# Antibody substitutions at a helix-and-loop site on a Dialister protein

An antibody at this site must accommodate acidic and basic side chains interspersed with leucine, proline and tyrosine, covering nonpolar surface without leaving buried charges unpaired. The site spans helices, loops and a short stretch of strand on the target, an endonuclease domain-containing protein from Dialister. All structures and binding outcomes here are computational predictions, not measurements.

Target: MIKNRPPVHPLLAERARYMRSHMTPEEKHLWYDFLKTCGYKFNRQYVLGTYIVDFYSPELKLIIEVDGRQHYDEEAREYDARRTAYAESFGLTVFRITNEQIHKNFPACCTIIKDMMEERYYLILSEDRKN

Starting antibody Fv: VH: QVQLVQSGAEVKKPGASVKVSCKASGYSLSDDFINWVRQAPGQGLEWMGEIDFDSGFAYYDEKFQGRVTMTRDTSISTAYMELSRLRSDDTAVYYCARQFGAEPIGFDYWGQGTTVTVSS VL: DIQMTQSPSFLSASVGDRVTITCRASQSISNYLAWYQQKPEKAPKRLIYKASNLESGVPSRFSGSGSGTEFTLTISSLQPEDFATYYCQQLYNFPLTFGQGTKLEIK

Folding the sequences together gives this model.
Amino acid sequence: MIKNRPPVHPLLAERARYMRSHMTPEEKHLWYDFLKTCGYKFNRQYVLGTYIVDFYSPELKLIIEVDGRQHYDEEAREYDARRTAYAESFGLTVFRITNEQIHKNFPACCTIIKDMMEERYYLILSEDRKN
Amino acid sequence: QVQLVQSGAEVKKPGASVKVSCKASGYSLSDDFINWVRQAPGQGLEWMGEIDFDSGFAYYDEKFQGRVTMTRDTSISTAYMELSRLRSDDTAVYYCARQFGAEPIGFDYWGQGTTVTVSS
Amino acid sequence: DIQMTQSPSFLSASVGDRVTITCRASQSISNYLAWYQQKPEKAPKRLIYKASNLESGVPSRFSGSGSGTEFTLTISSLQPEDFATYYCQQLYNFPLTFGQGTKLEIK
Repeated sequence: MIKNRPPVHPLLAERARYMRSHMTPEEKHLWYDFLKTCGYKFNRQYVLGTYIVDFYSPELKLIIEVDGRQHYDEEAREYDARRTAYAESFGLTVFRITNEQIHKNFPACCTIIKDMMEERYYLILSEDRKN
Repeated sequence: QVQLVQSGAEVKKPGASVKVSCKASGYSLSDDFINWVRQAPGQGLEWMGEIDFDSGFAYYDEKFQGRVTMTRDTSISTAYMELSRLRSDDTAVYYCARQFGAEPIGFDYWGQGTTVTVSS
Repeated sequence: DIQMTQSPSFLSASVGDRVTITCRASQSISNYLAWYQQKPEKAPKRLIYKASNLESGVPSRFSGSGSGTEFTLTISSLQPEDFATYYCQQLYNFPLTFGQGTKLEIK
């Protein structure tokens, strides 16, 4: 559970509702062909404060972002850094993949994500035991 | 620097349509929400709607629903606003304006405006 | 819809004056309010975002405050270039409504 989560912004809730019903082909591919049945619950288009994240697992404290950018300039890098820092302030980890990676290397993406999900699971289990 | 360059002034008759373009110069709009705001002569600013440049999803002010269509062409970094069934009270300067990212903090870059005059 | 009401609609002031413009929302908008300056024949320019954050390149004599339903824009010492129309905008919920504007005129 995310501690001290800000109230969901109404504008962001409305945008998130649309995004869930109008997922991109790459998001649909990742969701229906892997995340939906991967063994951990993921929420689609989850509102976290002032950001909407593509996929979020509460159990794993893991965010997966599908990046559709054609160009990646300095402003985009700074924005991603701020998004990542914000998510990390709640104890969450962010993993980003591109549309191209999903398109060209889907099995590889799934393998990397699966390994990360296992690593996250055992890390969280270990942290709970120490606390 | 981000520059938003709009198409030129338009003179239209009542009942016609107008399509205004808004092109980003030297910049990709992929993270942006492009908003359309109009201003009638001597009047204040009126928000018309937004389009998410990445997804193409548009949200319109209810007062324009059914008359306005907002679109974009990602290959040329251009957003469009089309207003149909024009009336004389649609005479205004039409602005496009950028909000970077999803956080709703307002519009940091504005186009120069496009004057649309609707007269019989 | 969230109504944004600015006061005053017109303000006459002298160079050097401290000026305060108020914007009131019909319901709470948290801190999701922006302030814009517009000069004749020009597009608006954002001055303040999230109620109190000063835009880069905007003089420090401008400041914003407030949260919830009542917000203020303050110019601590009015300069000749500050004579313009000022708008607030709420960014809390659709439609993203503007206040009606405050025209600041030289006395």

Numbering is sequential within each chain and follows no antibody scheme. Each candidate is compared with the current lead, initially the starting Fv.

## Heavy-chain R98K

Heavy-chain R98K leaves the ranking about the same and is not kept. The CDR-H3 arginine forms a salt bridge with target E75, whereas lysine finds no stable partner, suggesting that this bridge contributes little.

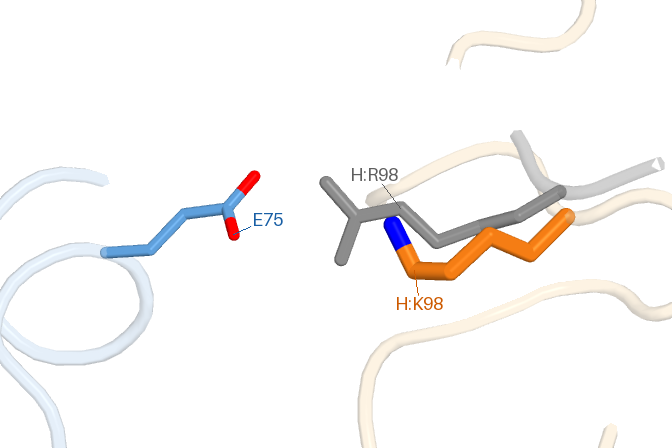
Heavy-chain R98K beside target E75, with the old side chain gray, the new one orange and target residues blue. These views use one predicted model apiece and draw its polar contacts as dashes; the description keeps to bonds found in a majority of the models.

## Heavy-chain F33Y + light-chain F94N

This candidate ranks far lower and is dropped. In the current lead, heavy-chain F33 rests against target R15, while light-chain F94 covers target L11 and E14. Polar asparagine may replace that aromatic cover poorly, but the candidate cannot be placed reliably, and neither substitution is tested alone.

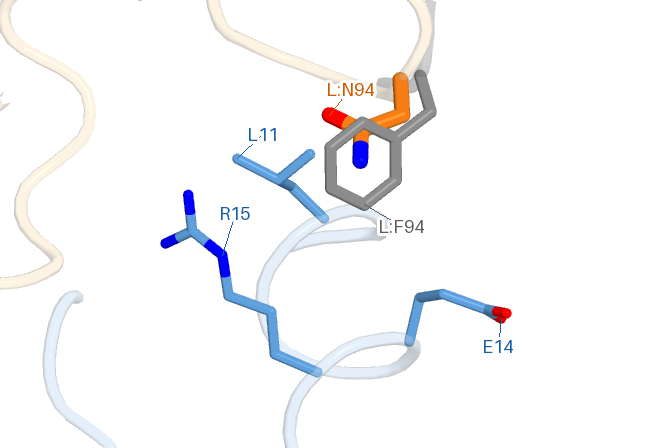
Light-chain F94N, overlaid on the earlier pose, with target L11, E14 and R15.

## Light-chain Y32H+F94S

The predicted effect of light-chain Y32H+F94S is neutral, so the current lead stands. Histidine gives up the tyrosine's contact with target H9, and serine only grazes target P10 instead of covering L11 and E14. The antibody also sits differently, so the tie does not show that these rings are dispensable in the original arrangement.

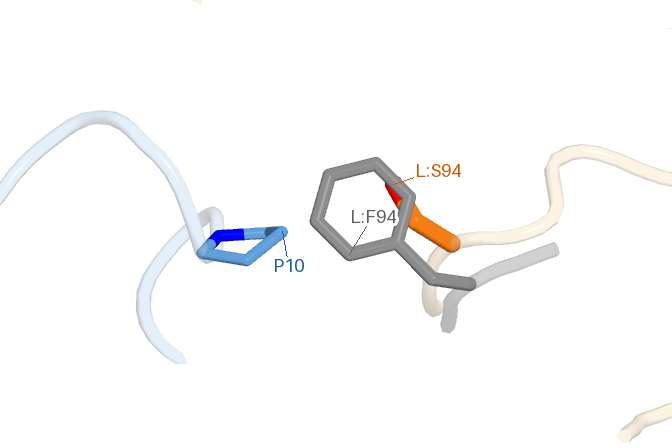
Light-chain F94S near target P10, with the earlier antibody overlaid on the new pose.

## Heavy-chain F57V + light-chain F94I

Together, these substitutions have a strongly negative predicted effect and are discarded. Smaller, branched side chains replace the heavy-chain ring on target Y18 and the light-chain ring on target L11 and E14. No reliable pose emerges, possibly because too much coverage of this helix is removed at once.

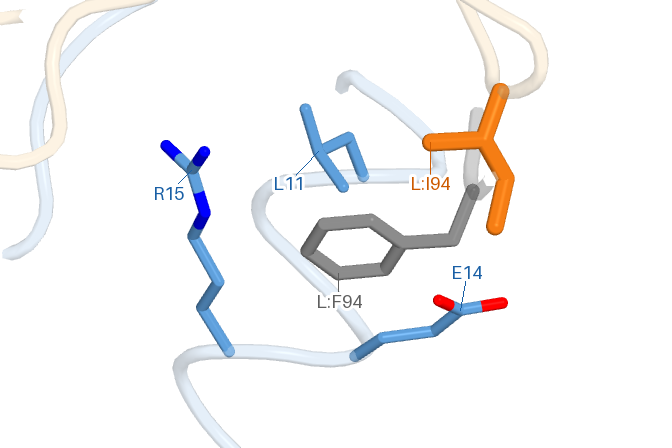
Light-chain F94I with target L11, E14 and R15.

## Light-chain L33V+N93Y

Light-chain L33V+N93Y ranks higher and becomes the current lead. In CDR-L3, N93 only brushes target P10 and L11, whereas tyrosine lies against P10, a common pairing of aromatic and proline rings. Heavy-chain Y59 also gains contact with target Y18. Light-chain position 33 has no persistent target contact before or after, making the tyrosine the likelier contributor, although the two are not separated.

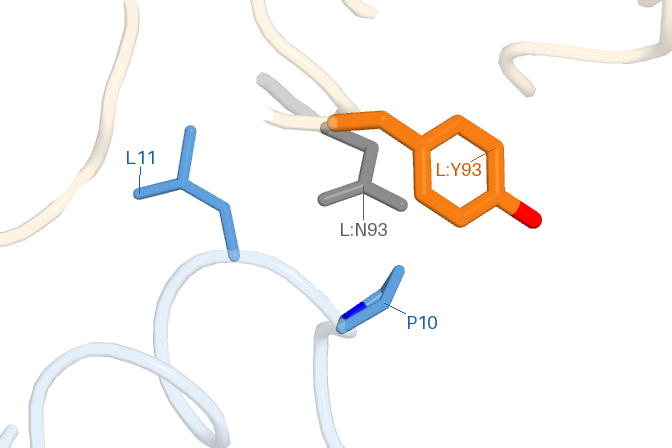
Light-chain N93Y with target P10 and L11.

## Heavy-chain F57L + light-chain Y93F

The ranking hardly moves with this pair, which is not retained. Heavy-chain L57 keeps the phenylalanine's contacts with target Y18 and H22 and adds M19, while heavy-chain Y27 gains a hydrogen bond to target E75. Light-chain F93 still covers target P10, suggesting that the ring matters more than the hydroxyl.

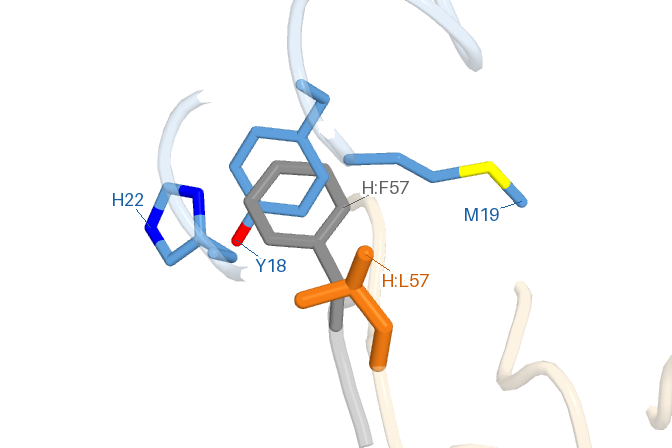
Heavy-chain F57L with target Y18, M19 and H22.

## Heavy-chain F33L + light-chain L91D

This combination ranks far lower and is set aside. It removes the heavy-chain ring from target R15 and puts a carboxylate where light-chain L91 lightly touches target H9 and L11. Lost aromatic packing or a partly buried charge could be responsible, but there is no dependable structure to distinguish them.

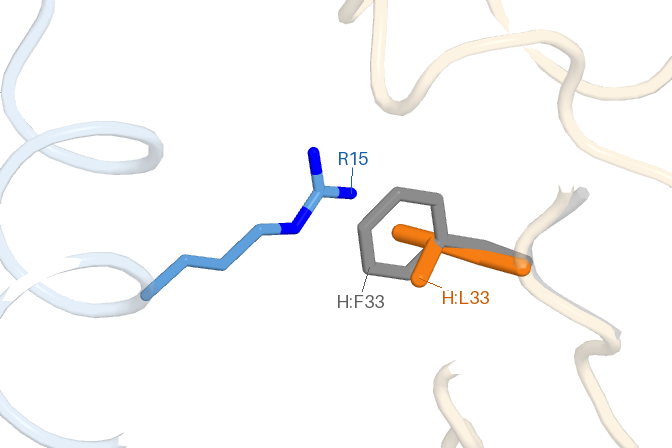
Heavy-chain F33L, overlaid on the earlier pose, with target R15.

## Heavy-chain S30D+E103R

The predicted effect of heavy-chain S30D+E103R is negative, and neither substitution is kept. Aspartate preserves the serine's contact with target R69 and adds a hydrogen bond to the target Q70 backbone. Arginine retains contact with target T50 and reaches Y51, but brings positive charge close to target R82. That repulsion may unsettle CDR-H3, where A102 loses its backbone hydrogen bond to target Y79 and P104 loses contact with target L11.

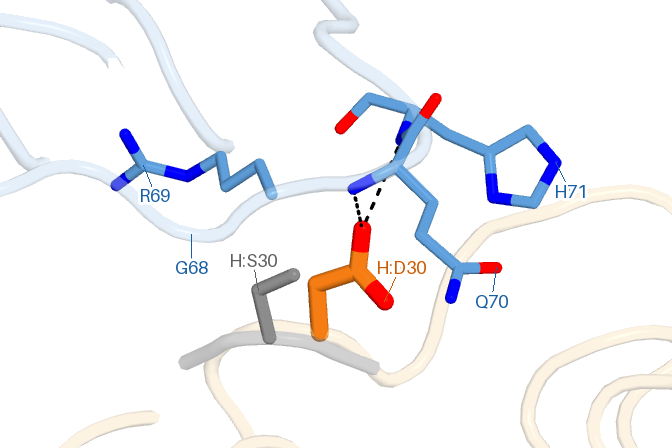
Heavy-chain S30D with target G68, R69, Q70 and H71.

## Heavy-chain D54I

With heavy-chain D54I, the candidate ranks higher and takes over as the current lead. The CDR-H2 aspartate scarcely reaches target G68, whereas isoleucine fits against G68 and R69. Heavy-chain F57 gains target M19, M23 and T24, although heavy-chain Y59 leaves target Y18. Glycine leaves the loop backbone accessible, and a nonpolar side chain probably covers it at a lower desolvation cost than a carboxylate.

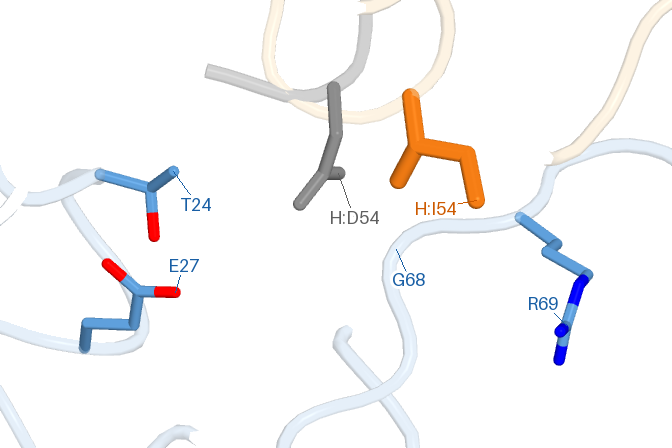
Heavy-chain D54I with target T24, E27, G68 and R69.

## Heavy-chain F33Y+A102Q

Heavy-chain F33Y+A102Q has a positive predicted effect, and both substitutions are carried forward. Tyrosine rests on target R15 just as phenylalanine does. Glutamine keeps the alanine's backbone hydrogen bonds to target R15 and Y79, while its longer side chain contacts target I52 and hydrogen-bonds to both the I52 backbone and target R83. An amide can donate and accept hydrogen bonds, which plausibly suits this polar spot, though the pair alone cannot assign credit.

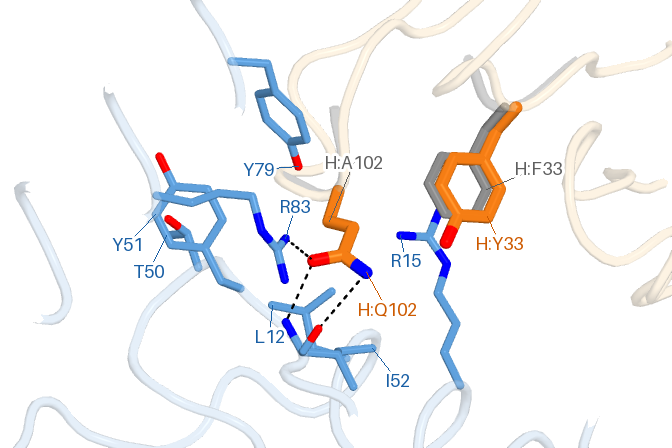
Heavy-chain F33Y+A102Q with target residues including R15, I52, Y79 and R83.

## Heavy-chain L29F

Heavy-chain L29F ranks higher, giving a new current lead. The CDR-H1 leucine has no lasting target contact, and phenylalanine only skims target H71. So faint a contact does not explain the gain, which might instead reflect the shape of the antibody loop.

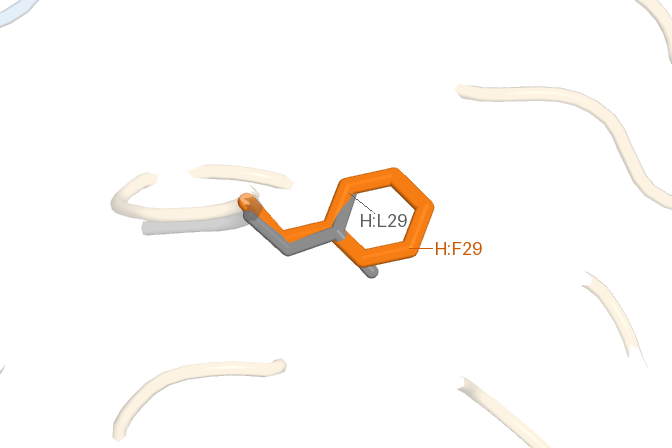
Heavy-chain L29F, with no target residue close enough to be drawn.

## Heavy-chain I54D

The reversion I54D ranks lower, so isoleucine stays. Packing against target G68 dwindles to a marginal touch, and a contact gained between heavy-chain S30 and target R69 does not compensate. Isoleucine is thus preferred over aspartate in two different backgrounds.

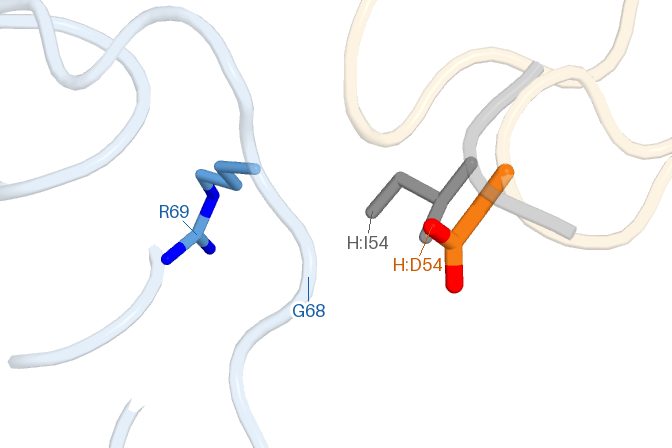
Heavy-chain I54D with target G68 and R69.

## Heavy-chain S30E+Y59E

For heavy-chain S30E+Y59E the predicted effect is negative, and the current lead is unchanged. Heavy-chain E30 settles against target R69 and H71, which serine only brushes. At position 59, however, a ring covering target E14 and Y18 becomes a negative charge near E14. Heavy-chain S28, I54 and F57 lose contacts with target H71, G68 and H22, respectively, and heavy-chain D108 approaches target E75. Repulsion and lost packing probably outweigh the gains.

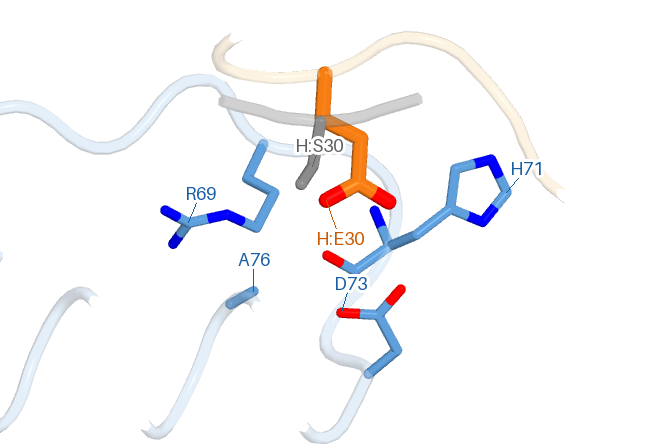
Heavy-chain S30E with target R69, H71, D73 and A76.

## Heavy-chain F100L

Heavy-chain F100L ranks lower and is not adopted. The CDR-H3 phenylalanine spans target E75 and Y79, one helical turn apart, while leucine hardly reaches E75. Heavy-chain S30 gains a hydrogen bond to target R69, but this apparently cannot replace the broad contact of the ring.

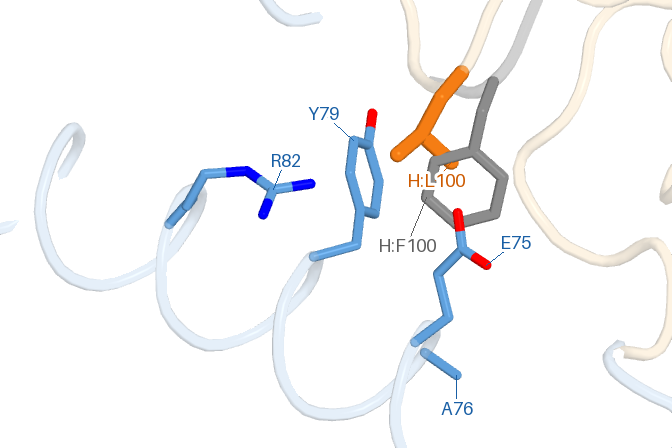
Heavy-chain F100L with target E75, A76, Y79 and R82.

## Heavy-chain Y33F

Removing the hydroxyl through Y33F makes no appreciable difference to the ranking, and tyrosine remains. Either ring lies against target R15. The tie points to heavy-chain A102Q as the source of the earlier gain from F33Y+A102Q.

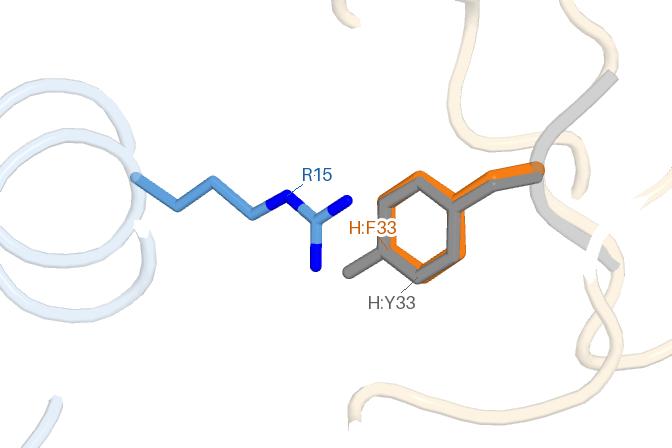
Heavy-chain Y33F with target R15.

## Heavy-chain P104F + light-chain Y32F

This pair has a negative predicted effect and is not kept. Light-chain F32 preserves the contact with target H9. Heavy-chain F104 extends the proline's footprint from target H9 and L11 to L12 and R15, and heavy-chain E103 trades target T50 for a hydrogen bond to Y51 and a salt bridge with R82. However, two backbone hydrogen bonds disappear: heavy-chain Q102 to target R15, and light-chain Y92 to target L11. Proline may support a close fit that the bulkier ring disrupts, though its role is not isolated.

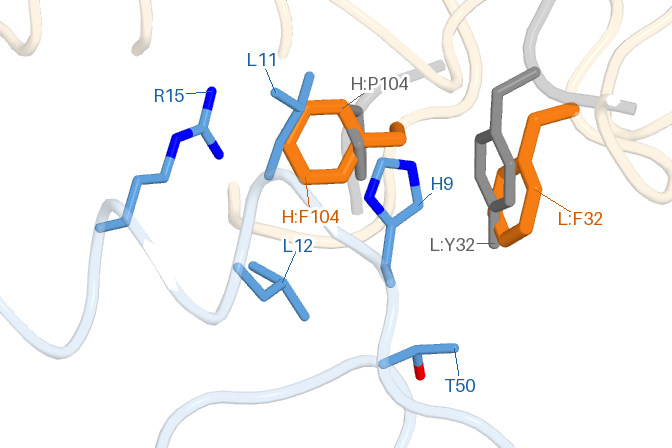
Heavy-chain P104F + light-chain Y32F with target H9, L11, L12, R15 and T50.

## Heavy-chain L29F+F33Y+D54I+A102Q + light-chain L33V+N93Y

The best design overall carries these substitutions, ranks far higher than the start and has a confidently predicted interface.

Final Fv: VH: QVQLVQSGAEVKKPGASVKVSCKASGYSFSDDYINWVRQAPGQGLEWMGEIDFISGFAYYDEKFQGRVTMTRDTSISTAYMELSRLRSDDTAVYYCARQFGQEPIGFDYWGQGTTVTVSS VL: DIQMTQSPSFLSASVGDRVTITCRASQSISNYVAWYQQKPEKAPKRLIYKASNLESGVPSRFSGSGSGTEFTLTISSLQPEDFATYYCQQLYYFPLTFGQGTKLEIK

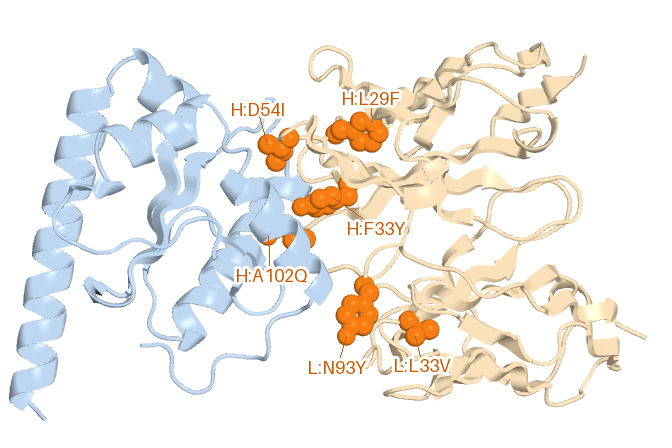
The final complex, with the target pale blue, the antibody pale orange and side chains that differ from the start as orange spheres.

The predictions favor broad, mostly aromatic coverage of the target's helices: light-chain Y93 on target P10, light-chain F94 on target L11 and E14, and heavy-chain Y33, Y59 and F100 on target R15, Y18 and Y79, respectively. Phenylalanine or tyrosine appears to serve at heavy-chain 33 and light-chain 93, and leucine seems tolerated at heavy-chain 57. Elsewhere in the heavy chain, they favor isoleucine at 54 against target G68, glutamine at 102 reaching target I52 and R83, and, for unclear reasons, phenylalanine at 29.

They disfavor aspartate at heavy-chain 54 and leucine at heavy-chain 100. Paired substitutions also caution against like charges near target E14 or R82, an acid at light-chain 91, and added bulk at heavy-chain 104 that comes at the expense of backbone hydrogen bonds.